A phenylalanine in a loop of the peptidase M12A domain of Nematostella vectensis nematocyst expressed protein 6 offers a binder an aromatic surface in a site rich in arginines. All structures and effects on binding described here come from computation, not experiment.

Target: RAALRDRYLWPQGKIPYTFSDDIDQAGRELAERAMNHWMSRTCLRFSPRRREHAYIEFQYDGRCRARVGYTGEARQKVSIGSALDPCPLGSVIHELGHGIGFFHEHSRPDRDEYVNINVNNMREGAESNFRKDNGYFVDSRGQDYDYGSIMHYSKYQGNNAFNAVVMEPIQRGAEIGQRDGLSAGDIRQTNLMYKCN

Starting 88-residue minibinder: SRDEELMALFQRHVQIVRAHLAKDSPDEGANMNDEDLAFFLYLYLMQAGDDDDDPRGRPDPDNPFSRASPAEVDEGLAAVDLYMKQQQ

Backbone model:
Amino acid sequence: RAALRDRYLWPQGKIPYTFSDDIDQAGRELAERAMNHWMSRTCLRFSPRRREHAYIEFQYDGRCRARVGYTGEARQKVSIGSALDPCPLGSVIHELGHGIGFFHEHSRPDRDEYVNINVNNMREGAESNFRKDNGYFVDSRGQDYDYGSIMHYSKYQGNNAFNAVVMEPIQRGAEIGQRDGLSAGDIRQTNLMYKCN
Amino acid sequence: SRDEELMALFQRHVQIVRAHLAKDSPDEGANMNDEDLAFFLYLYLMQAGDDDDDPRGRPDPDNPFSRASPAEVDEGLAAVDLYMKQQQ
């Protein structure tokens, strides 16, 4: 992933949050576990919103998604699925990664040195999901490509058939698409972005 | 020329972004400078598809470009790129 430039990051790494009215107790606990995963490994601080104009809002809308970076707007949405089908914890950690300023790892301008993409196995319309980042807004700050990033797609995302492989690491034996938690590379990049320590 | 077409497209897209942001905060949308509008346009275009863990392709009601075709997204991104090059 290319990480957003400093201008587009949450000031001082402080991220106020709310829950939409439809988030139940299980949804609040899920979001809190994801936020705590980030806070225990970085200097980012999520706190309940008081009067801040800019903040994120967790919602149920049947999706696992979030807007990238600091927009300065109220209720920047973080979608965590639905009450009946919540996003897995690793997916919520991934979506908070977008919120703090990460695009996908395979969107890096240098990604073709690290992955092969099989366009014949892509579903129609998925080509946009493999666009490379624009250098005017992003800066990897000297960090190497990280196959283990929580922001990296799996081999199968965007495929047109069951088990069709869209993306393969060039490095033999490397694995992609993990959703267990932040990699060491994710933590280092975040600490550089937000000047932790 | 191609550059003239891209800059016209950029200006049209920036007005869409400004109008979208003004829906909930009229004063905020009106006060946003051109570089911030280019950044928001970039974000909306880069996230126009449903490319995270939800493959169902449902439009995002909070993204004014969520229904843009891949080709329209590519044209918009080219317009942003040209604008940013001209600001250097």

Each mutant is compared with the working design, the best so far. Swapped residues are always the binder's, and the partners they touch are the target's.

What comes of glycine in place of Glu28, which hydrogen-bonds to His53, and isoleucine in place of Phe39, which lies against Leu4, Tyr8 and Phe137?

Prediction: Binding is essentially unchanged. Ile39 keeps Tyr8 and Phe137, while binder Ser25 and Asp27 take over bonding to His53, perhaps compensating for Gly28.

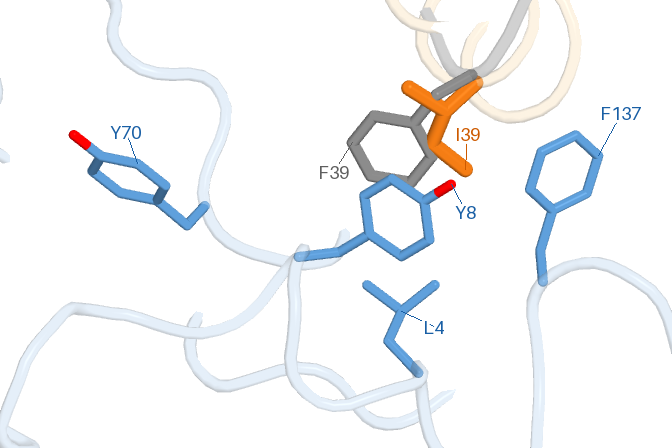
Isoleucine in place of Phe39 near target Leu4, Tyr8 and Phe137, with the old side chain gray, the new orange and the target's residues blue. These views use one predicted model apiece and draw its polar contacts as dashes; the description keeps to bonds found in a majority of the models.

What about tryptophan in place of Asp60, salt-bridged to Arg65, and tyrosine in place of Val80, which touches Phe137?

Prediction: The pair is expected to hurt. Tyr80 adds contact with Tyr136, and Trp60 still meets Arg65 but cannot pair with its charge, a plausible cause.

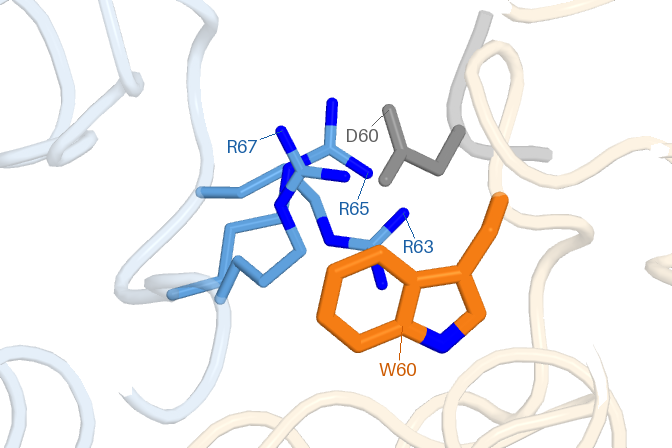
Tryptophan in place of Asp60, near target Arg63, Arg65 and Arg67.

How does the binder fare with isoleucine in place of Leu21, which grazes Glu73, and glutamate in place of Arg58, which hydrogen-bonds to Gly62 and Arg63?

Prediction: Computed affinity holds steady. Ile21 stays peripheral, and Glu58's backbone bonds to Arg65. Relief of repulsion from Arg63 may offset the lost bonds.

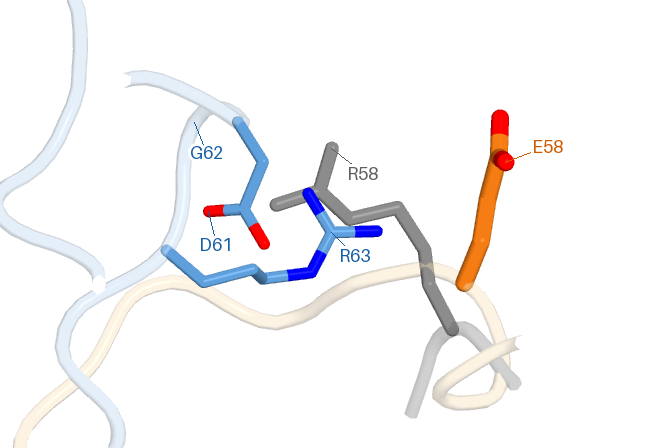
Glutamate in place of Arg58, near target Gly62 and Arg63.

What follows from valine in place of Asp52, which skims Cys64, Arg65 and Gln157, and tryptophan in place of Arg58, beside Gly62 and Arg63?

Prediction: Little changes. Val52 nestles among residues including Arg123 and Tyr153, and Trp58 leans on Arg63, but the added packing brings no evident benefit.

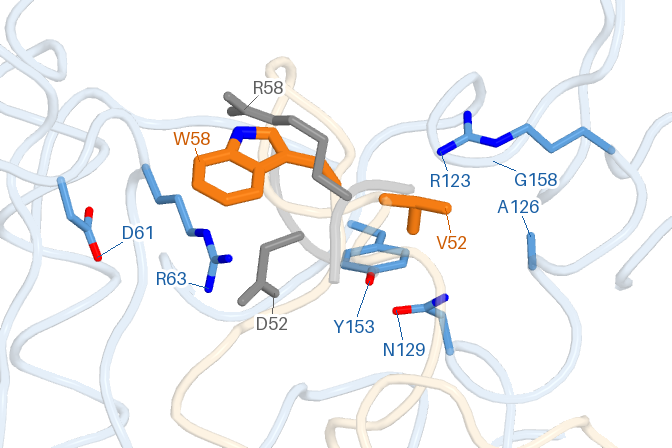
Valine in place of Asp52 and tryptophan in place of Arg58, near target Arg63, Arg123 and Tyr153, with the old binder overlaid on the new pose.

What happens with isoleucine in place of Leu21, at the edge of Glu73, and aspartate in place of Glu28, bonded to His53 and close to Glu73?

Prediction: Predicted affinity increases slightly, and this becomes the working design. Asp28 keeps the His53 bond, and its shorter side chain may ease repulsion from Glu73, though neither swap is tested alone.

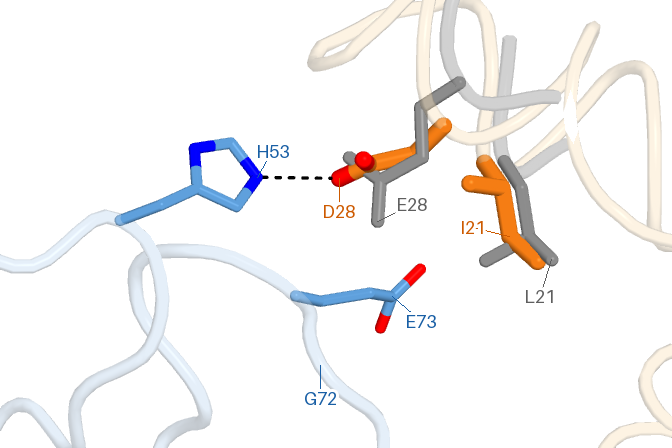
Aspartate in place of Glu28 and isoleucine in place of Leu21, near target His53 and Glu73.

What of leucine in place of Tyr42, which contacts Phe103, Asn134 and Phe137, and phenylalanine in place of Met84, against Tyr136 and Phe137?

Prediction: These swaps are predicted to weaken binding. Phe84 keeps methionine's partners, but Leu42 loses Phe103 and the hydrogen bond to Asn134's backbone, suggesting that tyrosine's reach and hydroxyl matter.

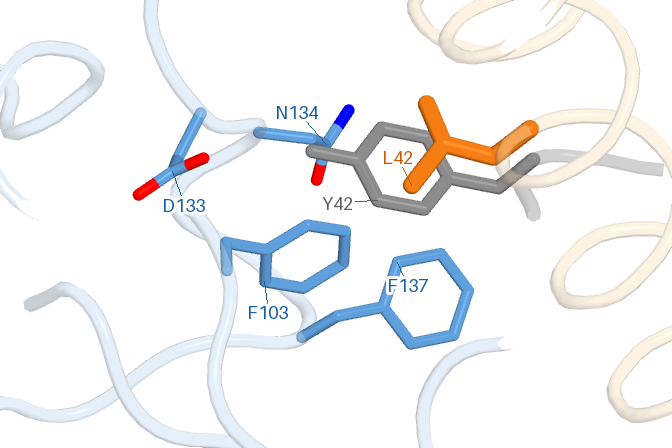
Leucine in place of Tyr42, near target Phe103, Asn134 and Phe137.

How does binding respond to lysine in place of Phe40, which rests on Thr71 and Glu73, and proline in place of Asp50, now salt-bridged to Arg123?

Prediction: The pair is expected to help, and both swaps are kept. Lys40 forms a salt bridge with Glu73 and bonds to Thr71's backbone, so it may suit this polar patch better than a ring. Pro50 fits against Gly125 and Ala126, its backbone bonding to Asn129. Either could contribute.

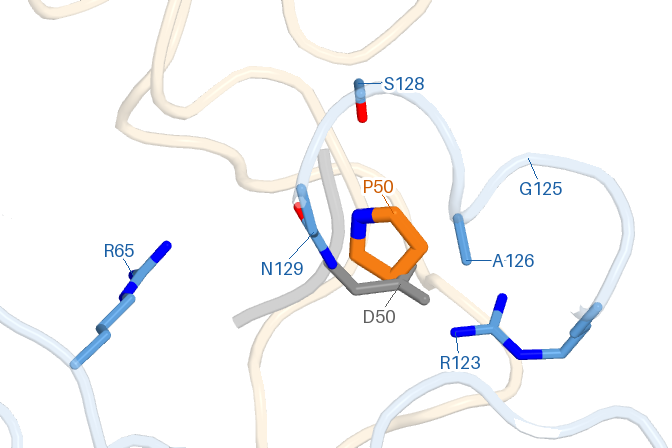
Proline in place of Asp50, near target Arg123, Gly125, Ala126 and Asn129.

What about glutamate in place of Arg58, whose backbone bonds to Arg63, and asparagine in place of Asp81, bonded to Asn134?

Prediction: Modelled binding stays level. Both bonds survive, as neither needs a charged binder side chain, and Asn81 also touches Tyr136.

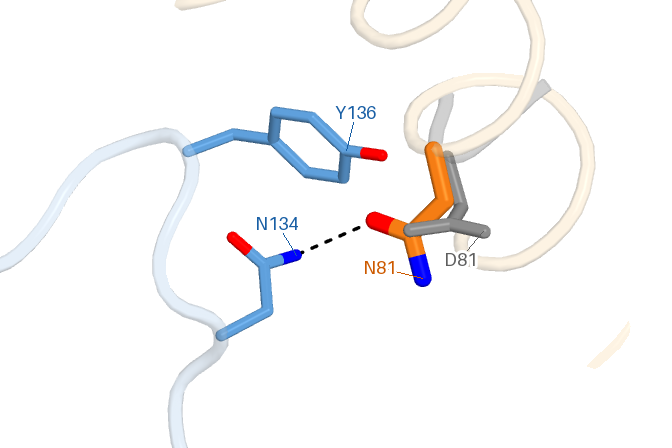
Asparagine in place of Asp81, near target Asn134 and Tyr136.

And asparagine in place of Asp81, Asn134's partner, with glutamate in place of Asp27, which has no lasting contact?

Prediction: No real shift is expected. Asn81 retains Asn134 and the longer Glu27 reaches His53, apparently adding little.

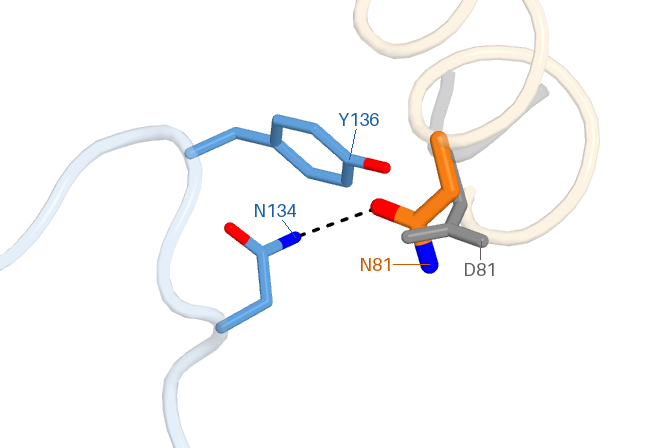
Asparagine in place of Asp81, beside target Asn134 and Tyr136.

What comes of threonine in place of Pro50, against Gly125, Ala126 and Asn129, and tyrosine in place of Pro59, whose backbone bonds to Arg63?

Prediction: Affinity is computed to be similar. Tyr59 preserves the backbone bond. Thr50 gives up proline's contacts, but binder Ala48 settles against Val68 and Phe103, so local rearrangement may compensate.

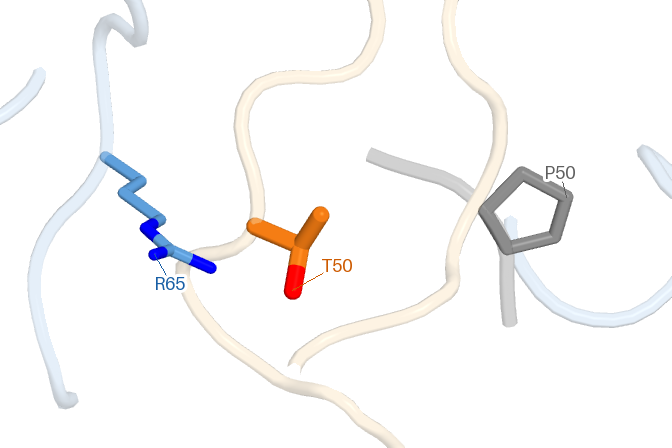
Threonine in place of Pro50, near target Arg65, with the old binder overlaid on the new pose.

What happens with arginine in place of Pro55, which brushes Arg123, and glycine in place of Asp60, paired with Arg65?

Prediction: Predicted affinity decreases. Arg55 finds no stable partner, and Gly60 offers only a backbone bond to Arg63. Both mutants lacking Asp60 fare worse, which points to its salt bridge.

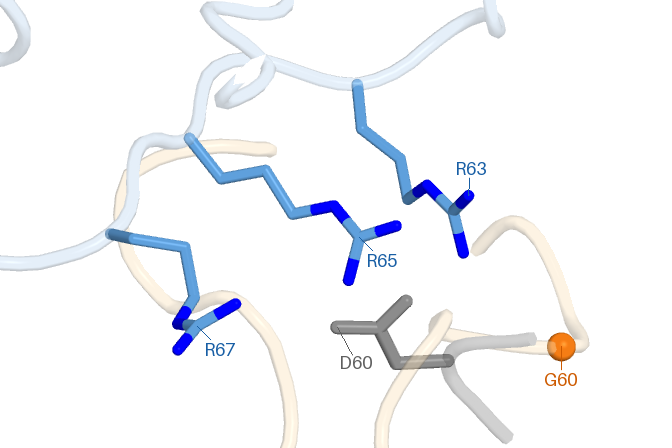
Glycine in place of Asp60, near target Arg63, Arg65 and Arg67.

What follows from tryptophan in place of Leu43, against Arg67, Val68 and Phe103, and tryptophan in place of Tyr44, against Arg67?

Prediction: The mutant is roughly neutral. The rings keep those partners and Trp43 adds Ala66, but binder Lys40 and Gln47 lose contacts, possibly cancelling any gain.

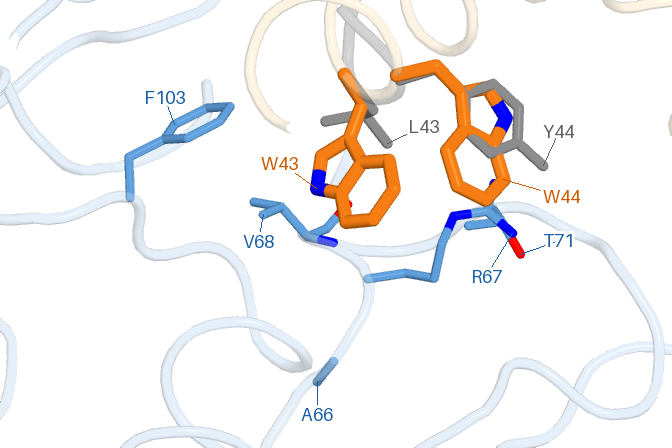
Tryptophan in place of both Leu43 and Tyr44, near target Ala66, Arg67, Val68 and Phe103.

How about aspartate in place of Pro50, which sits on Gly125 and Ala126, and arginine in place of Pro55, just within reach of Arg123?

Prediction: Expected binding hardly moves. Asp50 makes a salt bridge with Arg123 and Arg55 with Asp85, perhaps balanced by binder Asp51 losing its bridge to Arg63.

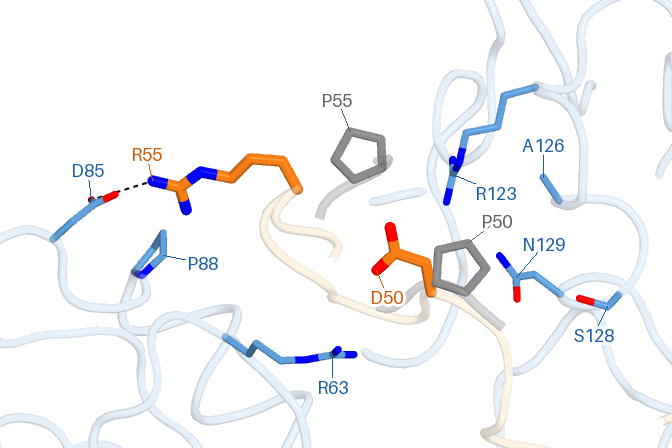
Aspartate in place of Pro50 and arginine in place of Pro55, near target Asp85 and Arg123.

What of valine in place of Leu43, which meets Arg67, Val68 and Phe103, and glutamate in place of Arg58, next to the like-charged Arg63?

Prediction: These swaps are predicted to strengthen binding and join the working design. Val43 touches only Val68, Glu58 scarcely reaches Arg63, and binder Asp24 gains a salt bridge with Lys77. Earlier mutants carrying Glu58 are neutral, hinting that valine lets the binder settle differently, though it is never tested alone.

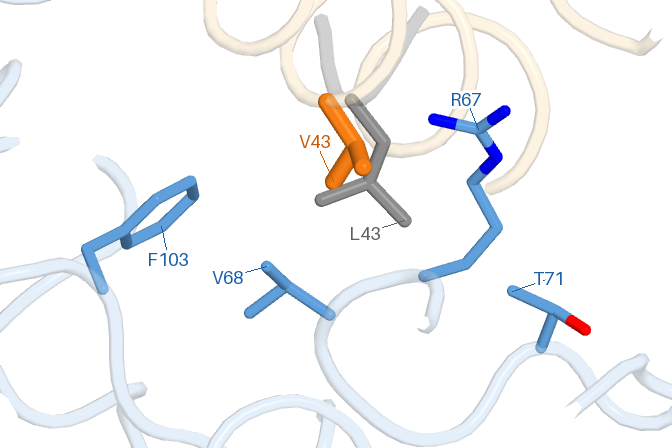
Valine in place of Leu43, near target Arg67, Val68 and Phe103.

How does the binder fare with asparagine in place of Gly49, which grazes Ser128 and Asn129, and glutamine in place of Asp62, salt-bridged to Arg67?

Prediction: This is expected to hurt. Asn49 bonds to Gly125 and Asn129, and Gln62 touches Lys77. Lost salt bridges to target Arg67 and Lys77 may outweigh these gains.

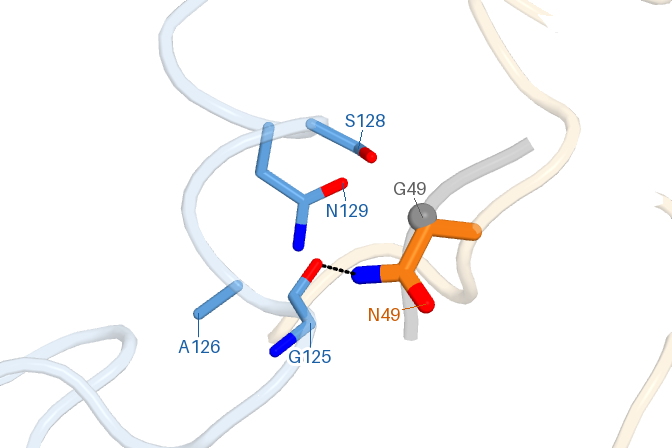
Asparagine in place of Gly49, near target Gly125, Ser128 and Asn129.

What about histidine in place of Met46, against Phe103 and Arg131, with asparagine in place of Gly49, lightly touching Ser128 and Asn129?

Prediction: Predicted affinity decreases. His46 trades Arg131 for a bond to Asp133, Asn49 bonds to Asn129, and binder Pro50 leaves Gly125 and Ala126. Both Asn49 mutants fare worse, so the loop may need glycine's flexibility.

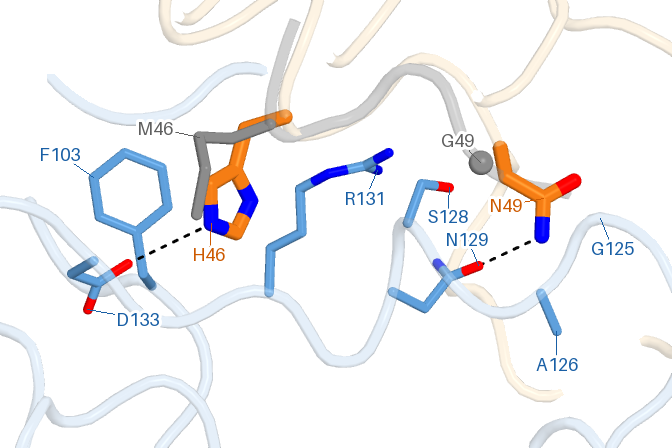
Histidine in place of Met46 and asparagine in place of Gly49, near target Phe103, Asn129, Arg131 and Asp133.

The best design overall carries Ile21, Asp28, Lys40, Val43, Pro50 and Glu58, and its predicted binding is far stronger than the start's: SRDEELMALFQRHVQIVRAHIAKDSPDDGANMNDEDLAFKLYVYLMQAGPDDDDPRGEPDPDNPFSRASPAEVDEGLAAVDLYMKQQQ

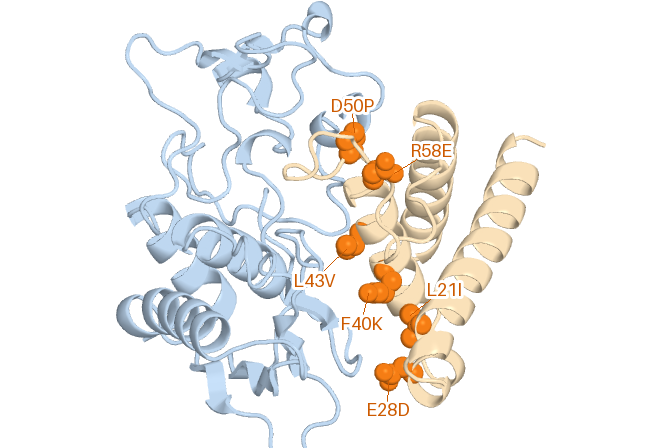
The final complex, with the target pale blue, the binder pale orange and side chains that differ from the start as orange spheres.

The predictions favor a binder that covers target Phe137 and Phe103 with aromatic and nonpolar side chains: Phe39, Tyr42 and Met46 on its third helix, Val80 and Met84 on its fourth. Tyr42 also supplies a hydrogen bond, and a compact valine suffices at position 43. Around this core they favor complementary charges, with binder Asp60 and Asp62 facing target Arg65 and Arg67, and binder Lys40 facing target Glu73, alongside a short Asp28 bonded to target His53.

Binder positions 50 and 58 tolerate varied side chains. With the caution that every swap comes paired with another, the predictions argue against removing the acids at 60 and 62, replacing Tyr42 with leucine or Met46 with histidine, and putting asparagine in place of Gly49.